# Nanobody variants against a Pseudomonadaceae tail terminator

The target is the tail terminator from Pseudomonadaceae.

Target sequence: MPIRDVQSEVIEALKTLLAPAGHVEEGDVRTMFDDEDTGLPDSLIVLQPGDTIELGFGQETPRMKNSVREQVTINIVPVTRKRQYAAELRTLRLAVKVATAGNKAGLDSVQGVQLVSFAAQPTVSPEQGRRWAFHVMPLQVTYVQPLQ

Starting nanobody, numbered sequentially along the chain: EVQLVESGGGVVQPGGSLRLSCAASGFTFSQMAVYWYRQAAGIERELIASINIVGSTEYVDSVKGRFTISRDNSENTMYLQMNSLRAEDTGLYYCAKLTKFPRIGKRESDVGNGVWGQGTLVTVSS

Predicted complex (target, then binder):
Amino acid sequence: MPIRDVQSEVIEALKTLLAPAGHVEEGDVRTMFDDEDTGLPDSLIVLQPGDTIELGFGQETPRMKNSVREQVTINIVPVTRKRQYAAELRTLRLAVKVATAGNKAGLDSVQGVQLVSFAAQPTVSPEQGRRWAFHVMPLQVTYVQPLQ
Amino acid sequence: EVQLVESGGGVVQPGGSLRLSCAASGFTFSQMAVYWYRQAAGIERELIASINIVGSTEYVDSVKGRFTISRDNSENTMYLQMNSLRAEDTGLYYCAKLTKFPRIGKRESDVGNGVWGQGTLVTVSS
């Protein structure tokens, strides 16, 4: 049996979980809108996986052979090109919060997920001349990753 | 049992209006995005309008300004108000509940496990 990739399971679960809030693409908001014709809706949600850290590594406790605790930051990024982008982004932010309501933001179905929380959500104003505006919602997911 | 039932289709003259309804049962309607698709004869279904769980909407360009999707969570019903109808709007209209949020204006693709209504026919004829 292959070793479970818990981080990938979390990302796939988020795609399903967030579907009620909007169209979901995994990507990088800084580069994915470079094409003139993206074929994307006027508003969507980008999942942008960020840094992964190993918890407890380098501490007094020896590293476990069979598993490790990891934390990944997955940026959930509502994105819009609608004219009234500030109102649209507030609406999409709410949609994401509603879609992730519940135990462990709805990720309790992924075995090994221990803790889920939203980190501070900075306000990002669109730069002048850019068509797409976005808001970053960092989701921090702590999980046990099997190594055997 | 999860069900979606469309109604409100009919025959209308160009420039006229119709209001389609989609009655939902067997699931928590308020927690789902819902969608209207349109199928002209000989063509795959096309997503024309969507509304998410908080009421945010998307439309394909060909219906913007003419069609309005809405939802009434207390009645478990979604609506499509169609104004300024044209002959090219003729087709079978479906509501859908999908496990993936599809791209507006695209033909049916990987939308996950979905529940579809039976469709309601709209005919725009002079």

All structures and changes in binding here are computed predictions, not measurements.

## Trial 1: N52D+F101W

Binder N52, in CDR2, rests on target A21 and hydrogen-bonds to its backbone. Binder F101, in CDR3, lies against target A19, A21, G22 and H23, with a backbone hydrogen bond to H23. Were the binder to take on N52D+F101W, the predicted result would be a large loss of binding.

The variant cannot be placed reliably on the target. A charge beside the target backbone or an oversized ring could be responsible, but the two are not separated here. The starting design remains the parent sequence.

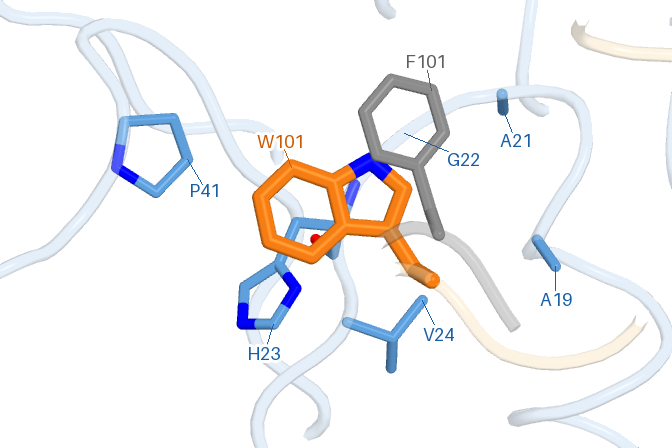
F101W laid onto the earlier pose, with the old side chain gray, the new one orange, and target A19, A21, G22, H23, V24 and P41 blue. Dashes in these pictures mark polar contacts in a single prediction; a bond that most other predictions lack is treated as absent in the text.

## Trial 2: Q31K

Binder Q31, in CDR1, only grazes target P20. Predicted consequence of Q31K: strengthened binding.

The lysine is just as peripheral. Binder V54 gains contact with target V98, while binder I53 leaves target A99, and binder T57 and E58 lose hydrogen bonds to target K82 and D42, respectively. These shifts do not explain the gain. Q31K joins the parent sequence.

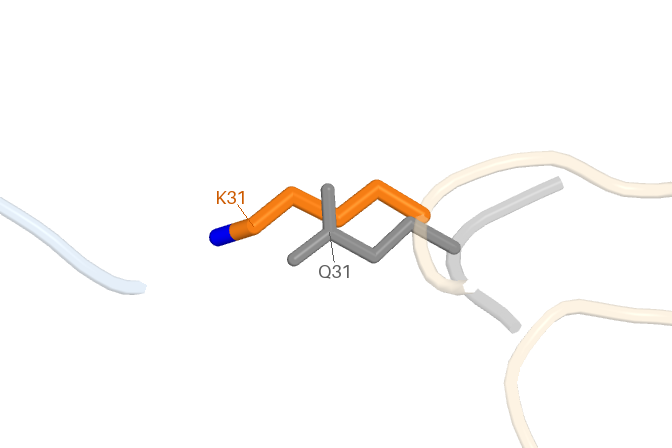
Q31K, with no target residue near enough to draw.

## Trial 3: A33S

Binder A33, in CDR1, sets its methyl group against target P20. The predicted effect of A33S on binding is strongly unfavorable.

No dependable binding pose emerges. A hydroxyl probably pays to shed water beside the nonpolar proline ring and gets no hydrogen bond in return. The parent sequence keeps alanine.

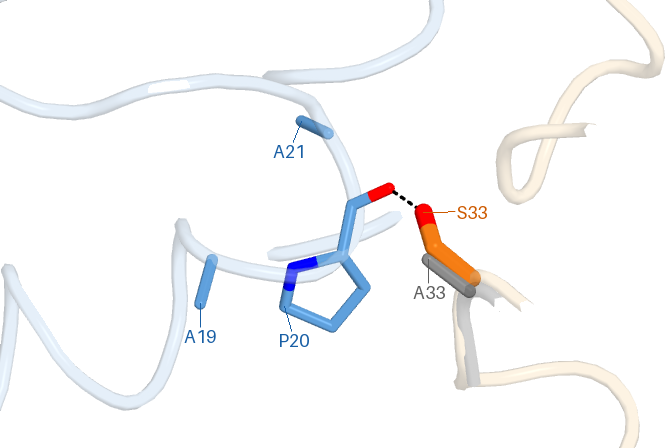
A33S beside target A19, P20 and A21.

## Trial 4: I104P

Binder I104, in CDR3, touches target P41 in the starting design but has no consistent contact in the parent sequence. After I104P, the binder is predicted to hold the target more tightly than the parent sequence does.

The proline sits against target P41. Binder I53 regains target A99, binder V54 trades target V98 for T91, binder S56 hydrogen-bonds to target E88, and binder F101 leaves target A21. Proline restricts the backbone and may hold CDR3 in a suitable shape. I104P is carried forward.

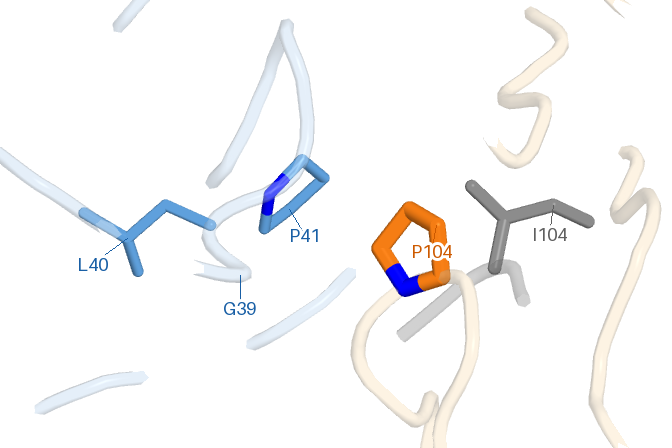
I104P with target G39, L40 and P41.

## Trial 5: F101Y

Binder F101 now covers target A19, G22 and H23 and retains its backbone hydrogen bond to H23. Predicted verdict on the F101Y variant: a severely impaired binder.

Tyrosine makes the same contacts, so they do not account for the loss. Its hydroxyl may be poorly accommodated so close to the target. Phenylalanine stays.

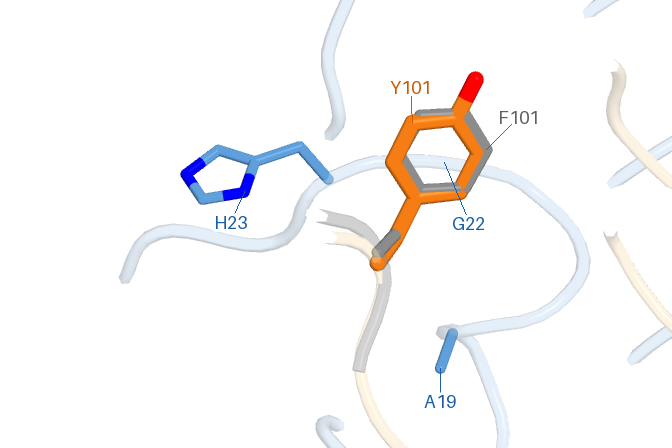
F101Y against target A19, G22 and H23.

## Trial 6: E58D

Binder E58, in CDR2, runs along target P41, D42 and S43 and hydrogen-bonds to the backbone of the last two, despite the nearby negative charges of target D42 and E88. Were the binder to take on E58D, the expected result would be a loss of binding.

Aspartate keeps target P41 and D42 but loses S43, and binder R103 slips off target G39. The shorter side chain probably cannot span both backbone sites, and escaping the charge of target E88 apparently does not compensate. The parent sequence is unchanged.

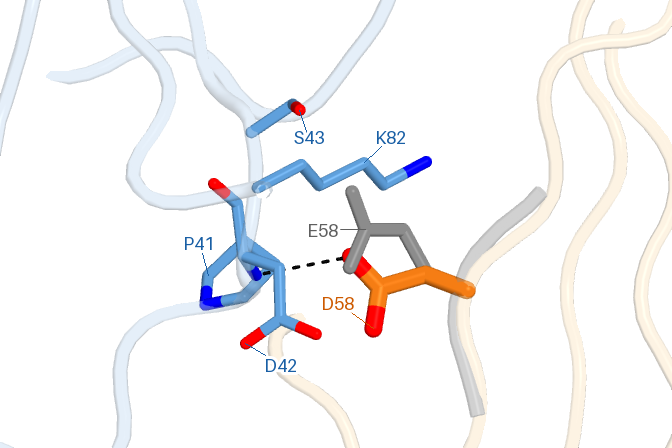
E58D near target P41, D42, S43 and K82.

## Trial 7: E58W

Tryptophan replaces binder E58, the glutamate that bridges the backbone of target D42 and S43. Computed consequence of E58W: greatly weakened binding.

The tryptophan finds no lasting contact. Binder S56 and T57 lose their hydrogen bonds to target E88 and K82, and binder V54 shifts from target T91 to V98. The bulky ring cannot accept hydrogen bonds as a carboxylate does, and it seems to unsettle its CDR2 neighbors. The mutation is dropped.

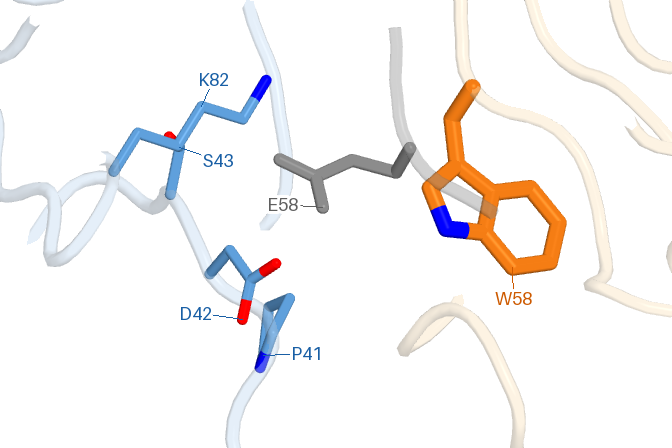
E58W with target P41, D42, S43 and K82.

## Trial 8: E58D+F101Y

Two mutations are paired, at binder E58, which touches target P41 to S43, and at binder F101, which touches target A19, G22 and H23. The modelled effect of E58D+F101Y on binding is unfavorable.

Aspartate retains only target P41, while tyrosine keeps the contacts of phenylalanine. The loss is smaller than with F101Y alone, which the contacts leave unexplained. Neither mutation is kept.

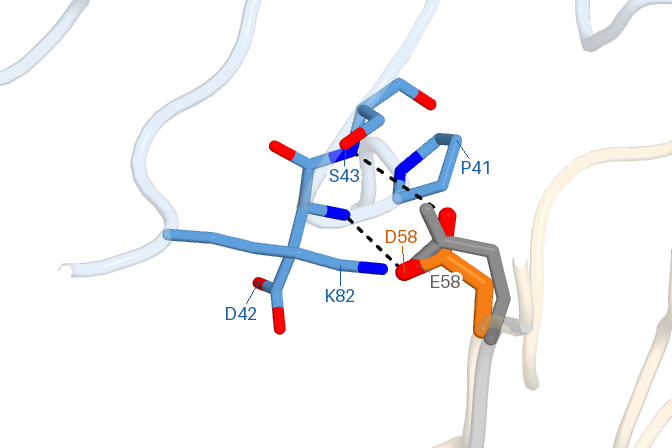
The E58D mutation of this pair, with target P41, D42, S43 and K82.

## Trial 9: V54I

Binder V54, in CDR2, nestles against T91, L94 and A95 on a target helix. After V54I, the binder is expected to hold the target more loosely than the parent sequence does.

Isoleucine meets the same three residues. Its extra carbon gains no partner and may crowd a spot that valine already fills. Valine is retained.

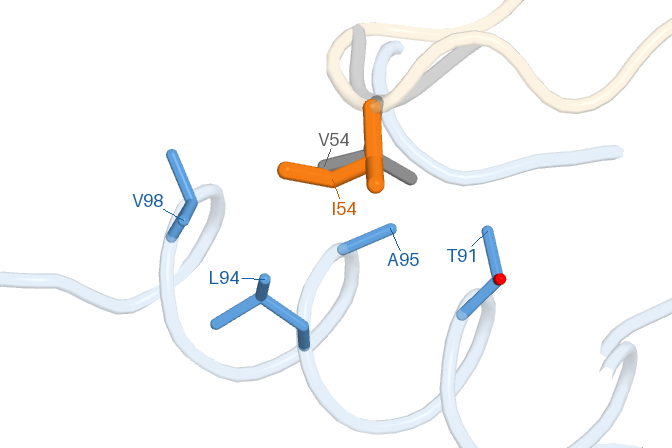
V54I facing target T91, L94, A95 and V98.

## Trial 10: R103H

Binder R103, in CDR3, stretches over target H23, G39 and L40, forms a salt bridge with target E25 and hydrogen-bonds to the backbone of target T38. Computed verdict on the R103H variant: a greatly impaired binder.

Histidine touches only target H23. Binder S56 also loses its bond to target E88, and binder E58 comes off target P41. Shorter and mostly neutral, histidine likely lacks the reach and charge this site needs. Arginine stays.

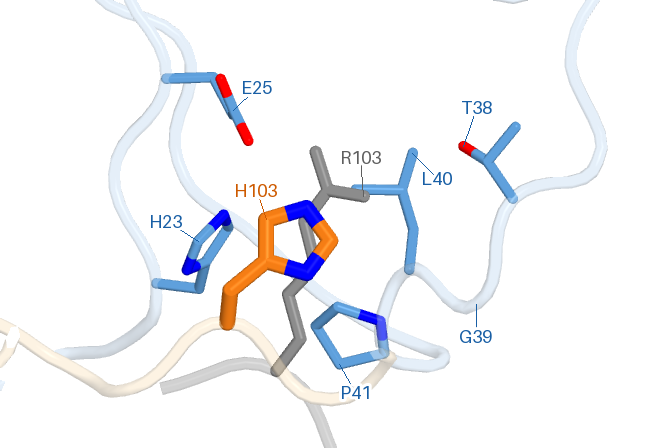
R103H among target H23, E25, T38, G39, L40 and P41.

## Trial 11: A33F

An aromatic ring is added at binder A33, where the methyl group meets target P20. Were the binder to take on A33F, the modelled result would be a steep loss of binding.

The variant has no trustworthy placement, probably because the ring does not fit. Together with A33S, this suggests that the position needs to be both small and nonpolar. The parent sequence stands.

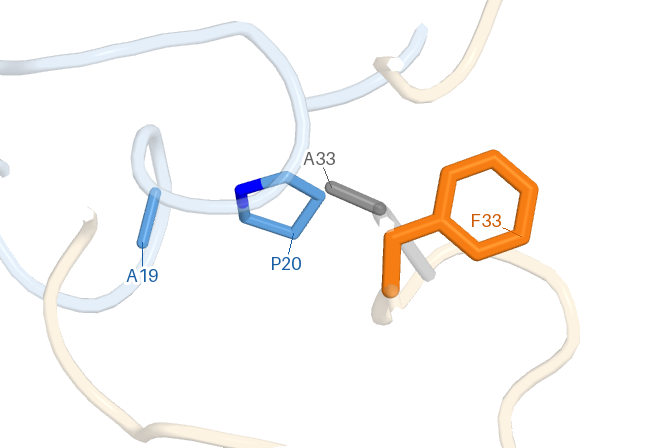
A33F next to target A19 and P20.

## Trial 12: E58D+N113D

Binder E58 lies along target P41 to S43, whereas binder N113, in CDR3, has no regular target contact. Expected consequence of E58D+N113D: much weaker binding.

Binder D58 keeps target P41 and D42 but loses S43, and binder D113 stays out of contact. Binder S56, F101 and R103 lose their contacts with target E88, A19 and H23, respectively. The loss exceeds that of E58D alone, so N113D appears to add harm, perhaps by altering CDR3 or adding negative charge near an acidic site. Both are set aside.

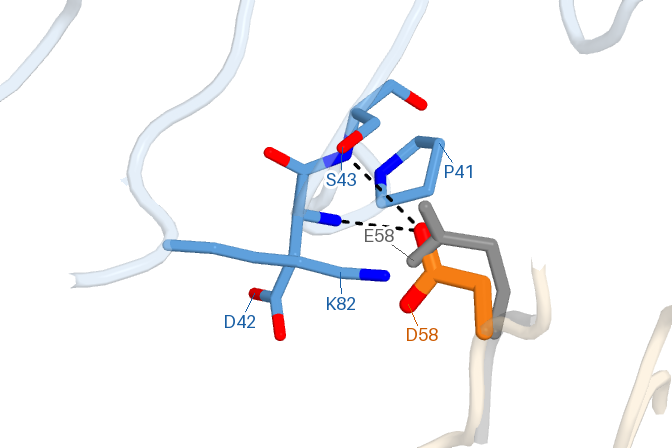
E58D alongside target P41, D42, S43 and K82.

## Trial 13: N52Q

Binder N52 touches target A21 and hydrogen-bonds to its backbone. The computed effect of N52Q on binding is highly unfavorable.

No convincing complex forms in the prediction. Glutamine offers the same amide one carbon farther out, so the interaction probably depends on exact length. Asparagine is retained.

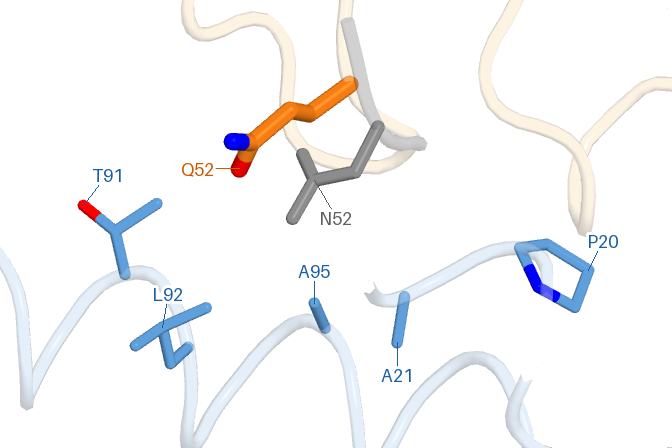
N52Q with target P20, A21, T91, L92 and A95.

## Trial 14: P104V

Binder P104 rests against target P41. After P104V, the binder is predicted to hold the target far more loosely than the parent sequence does.

Valine merely brushes target P41. Binder S56 loses its bond to target E88, and binder E58 and R103 no longer press against target S43 and G39, respectively. Both valine and isoleucine trail proline, suggesting that ring shape or backbone restraint matters more than hydrophobicity. Proline stays.

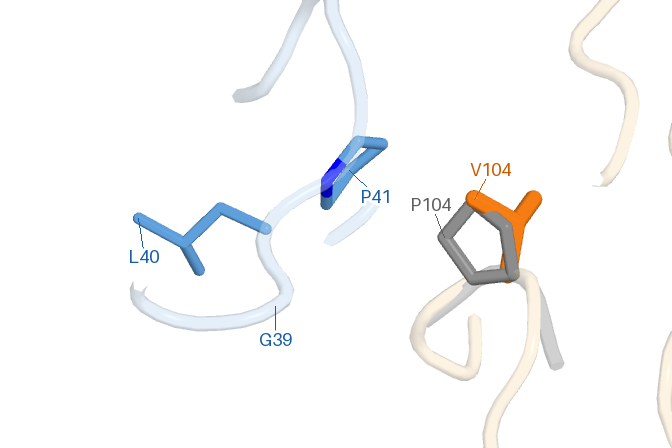
P104V beside target G39, L40 and P41.

## Trial 15: F101T

Threonine replaces the ring of binder F101, which covers target A19, G22 and H23. Predicted verdict on the F101T variant: an impaired binder.

Threonine keeps the contacts with target G22 and H23, and exchanges packing against A19 for a hydrogen bond to its backbone. That bond probably does not repay the lost nonpolar surface. Tyrosine costs more, so a smaller side chain may be easier to tolerate than a longer one. F101T is not kept.

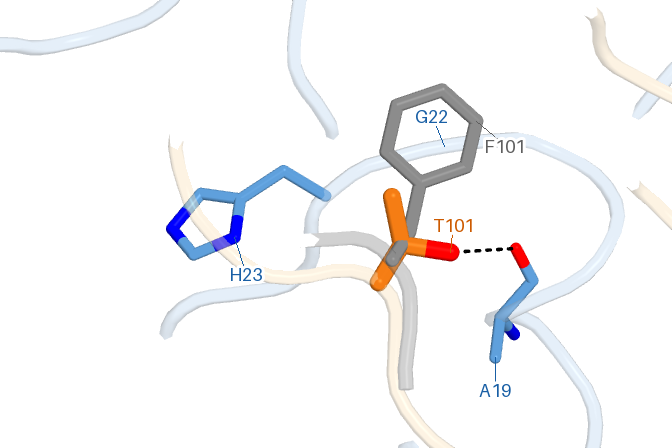
F101T near target A19, G22 and H23.

## Trial 16: V34M+T99G

Binder V34, in CDR1, has no persistent target contact, and binder T99, in CDR3, only skims target A19. Were the binder to take on V34M+T99G, the predicted result would be an improvement in binding.

The contacts are unchanged and offer no explanation. An indirect effect on the nanobody's own packing or loop shape is plausible, though this trial alone cannot credit either mutation. Both enter the parent sequence.

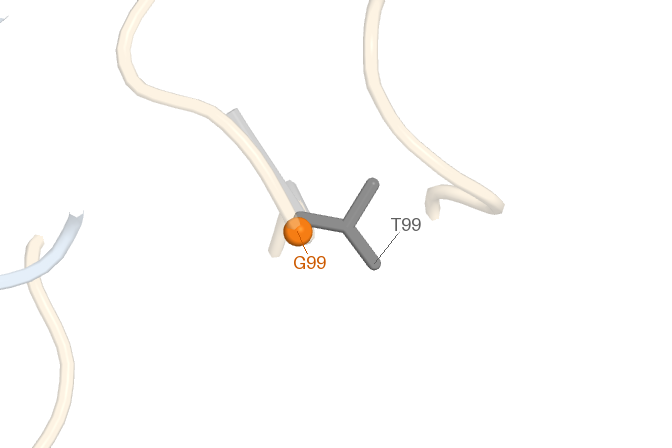
T99G, with no target residue close enough to show.

## Trial 17: T57W+F101W

Binder T57, in CDR2, makes a backbone hydrogen bond to target K82, and binder F101 lies over target A19, G22 and H23. Modelled consequence of T57W+F101W: sharply weakened binding.

Binder W57 keeps the bond and also leans on target K82. Binder W101 moves from target A19 to A21 while keeping G22 and H23, and binder R103 loses target L40. Both variants containing F101W fare very poorly, which is consistent with crowding, but neither isolates it. The pair is discarded.

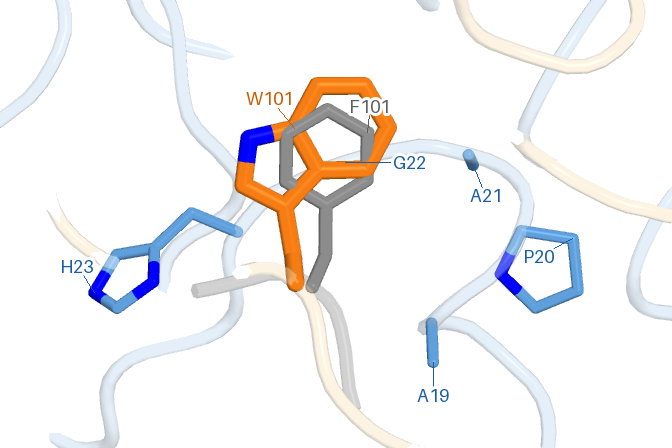
F101W with target A19, P20, A21, G22 and H23.

## Trial 18: G99T

Binder G99, in marginal contact with target A19, returns to threonine while binder M34 remains. The predicted effect of G99T on binding is essentially null.

Threonine's contact is equally faint. This points to V34M as the likely source of the gain in trial 16, perhaps through internal packing that supports the loops. The parent sequence keeps glycine.

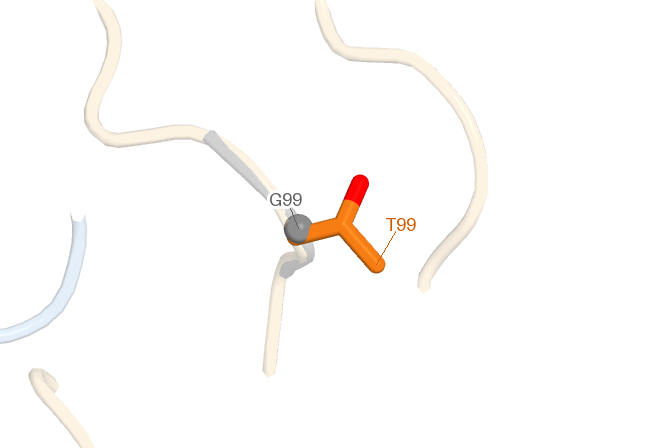
G99T, with no target residue within drawing distance.

## The best design and what the target wants

The best design carries Q31K+V34M+T99G+I104P. It is predicted to bind far better than the starting design, with a confidently modelled interface.

Final sequence: EVQLVESGGGVVQPGGSLRLSCAASGFTFSKMAMYWYRQAAGIERELIASINIVGSTEYVDSVKGRFTISRDNSENTMYLQMNSLRAEDTGLYYCAKLGKFPRPGKRESDVGNGVWGQGTLVTVSS

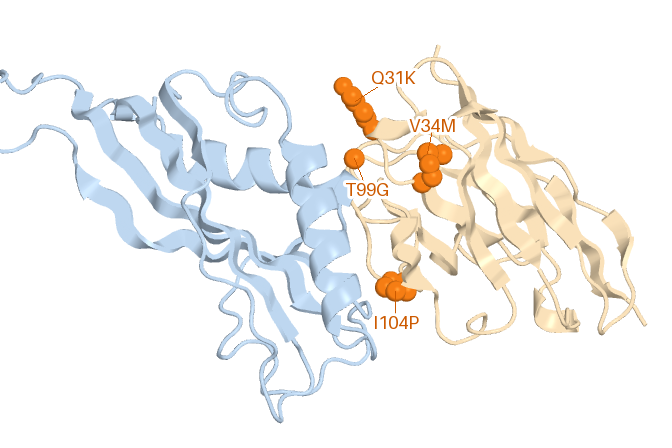
The final complex, with the target pale blue, the binder pale orange and the side chains that differ from the start as orange spheres.

Around target A19 to H23, the predictions favor closely fitted binder side chains: a small, nonpolar alanine at 33, the short amide of asparagine at 52 and an unsubstituted phenyl ring at 101. Binder I53 and V54 supply nonpolar contact with the target helix spanning T91 to A99, with valine preferred to isoleucine at 54.

Along target D37 to S43, they favor binder glutamate at 58, long enough for two hydrogen bonds to the target backbone, and proline at 104 against target P41. Binder position 103 is best served by a long, positive arginine, which pairs with target E25 and D37 in the final model. Binder S56 bonds to target K82 and E88, binder T57 to target K82, and framework K64 pairs with target D42, although none of these three is varied alone.

The predictions argue against added bulk at binder positions 33, 52, 54, 58 and 101, hydroxyls at 33 or 101, shorter side chains at 58 or 103, and branched residues in place of proline at 104. They also favor lysine at 31 and probably methionine at 34, so binder positions with little or no target contact deserve attention too.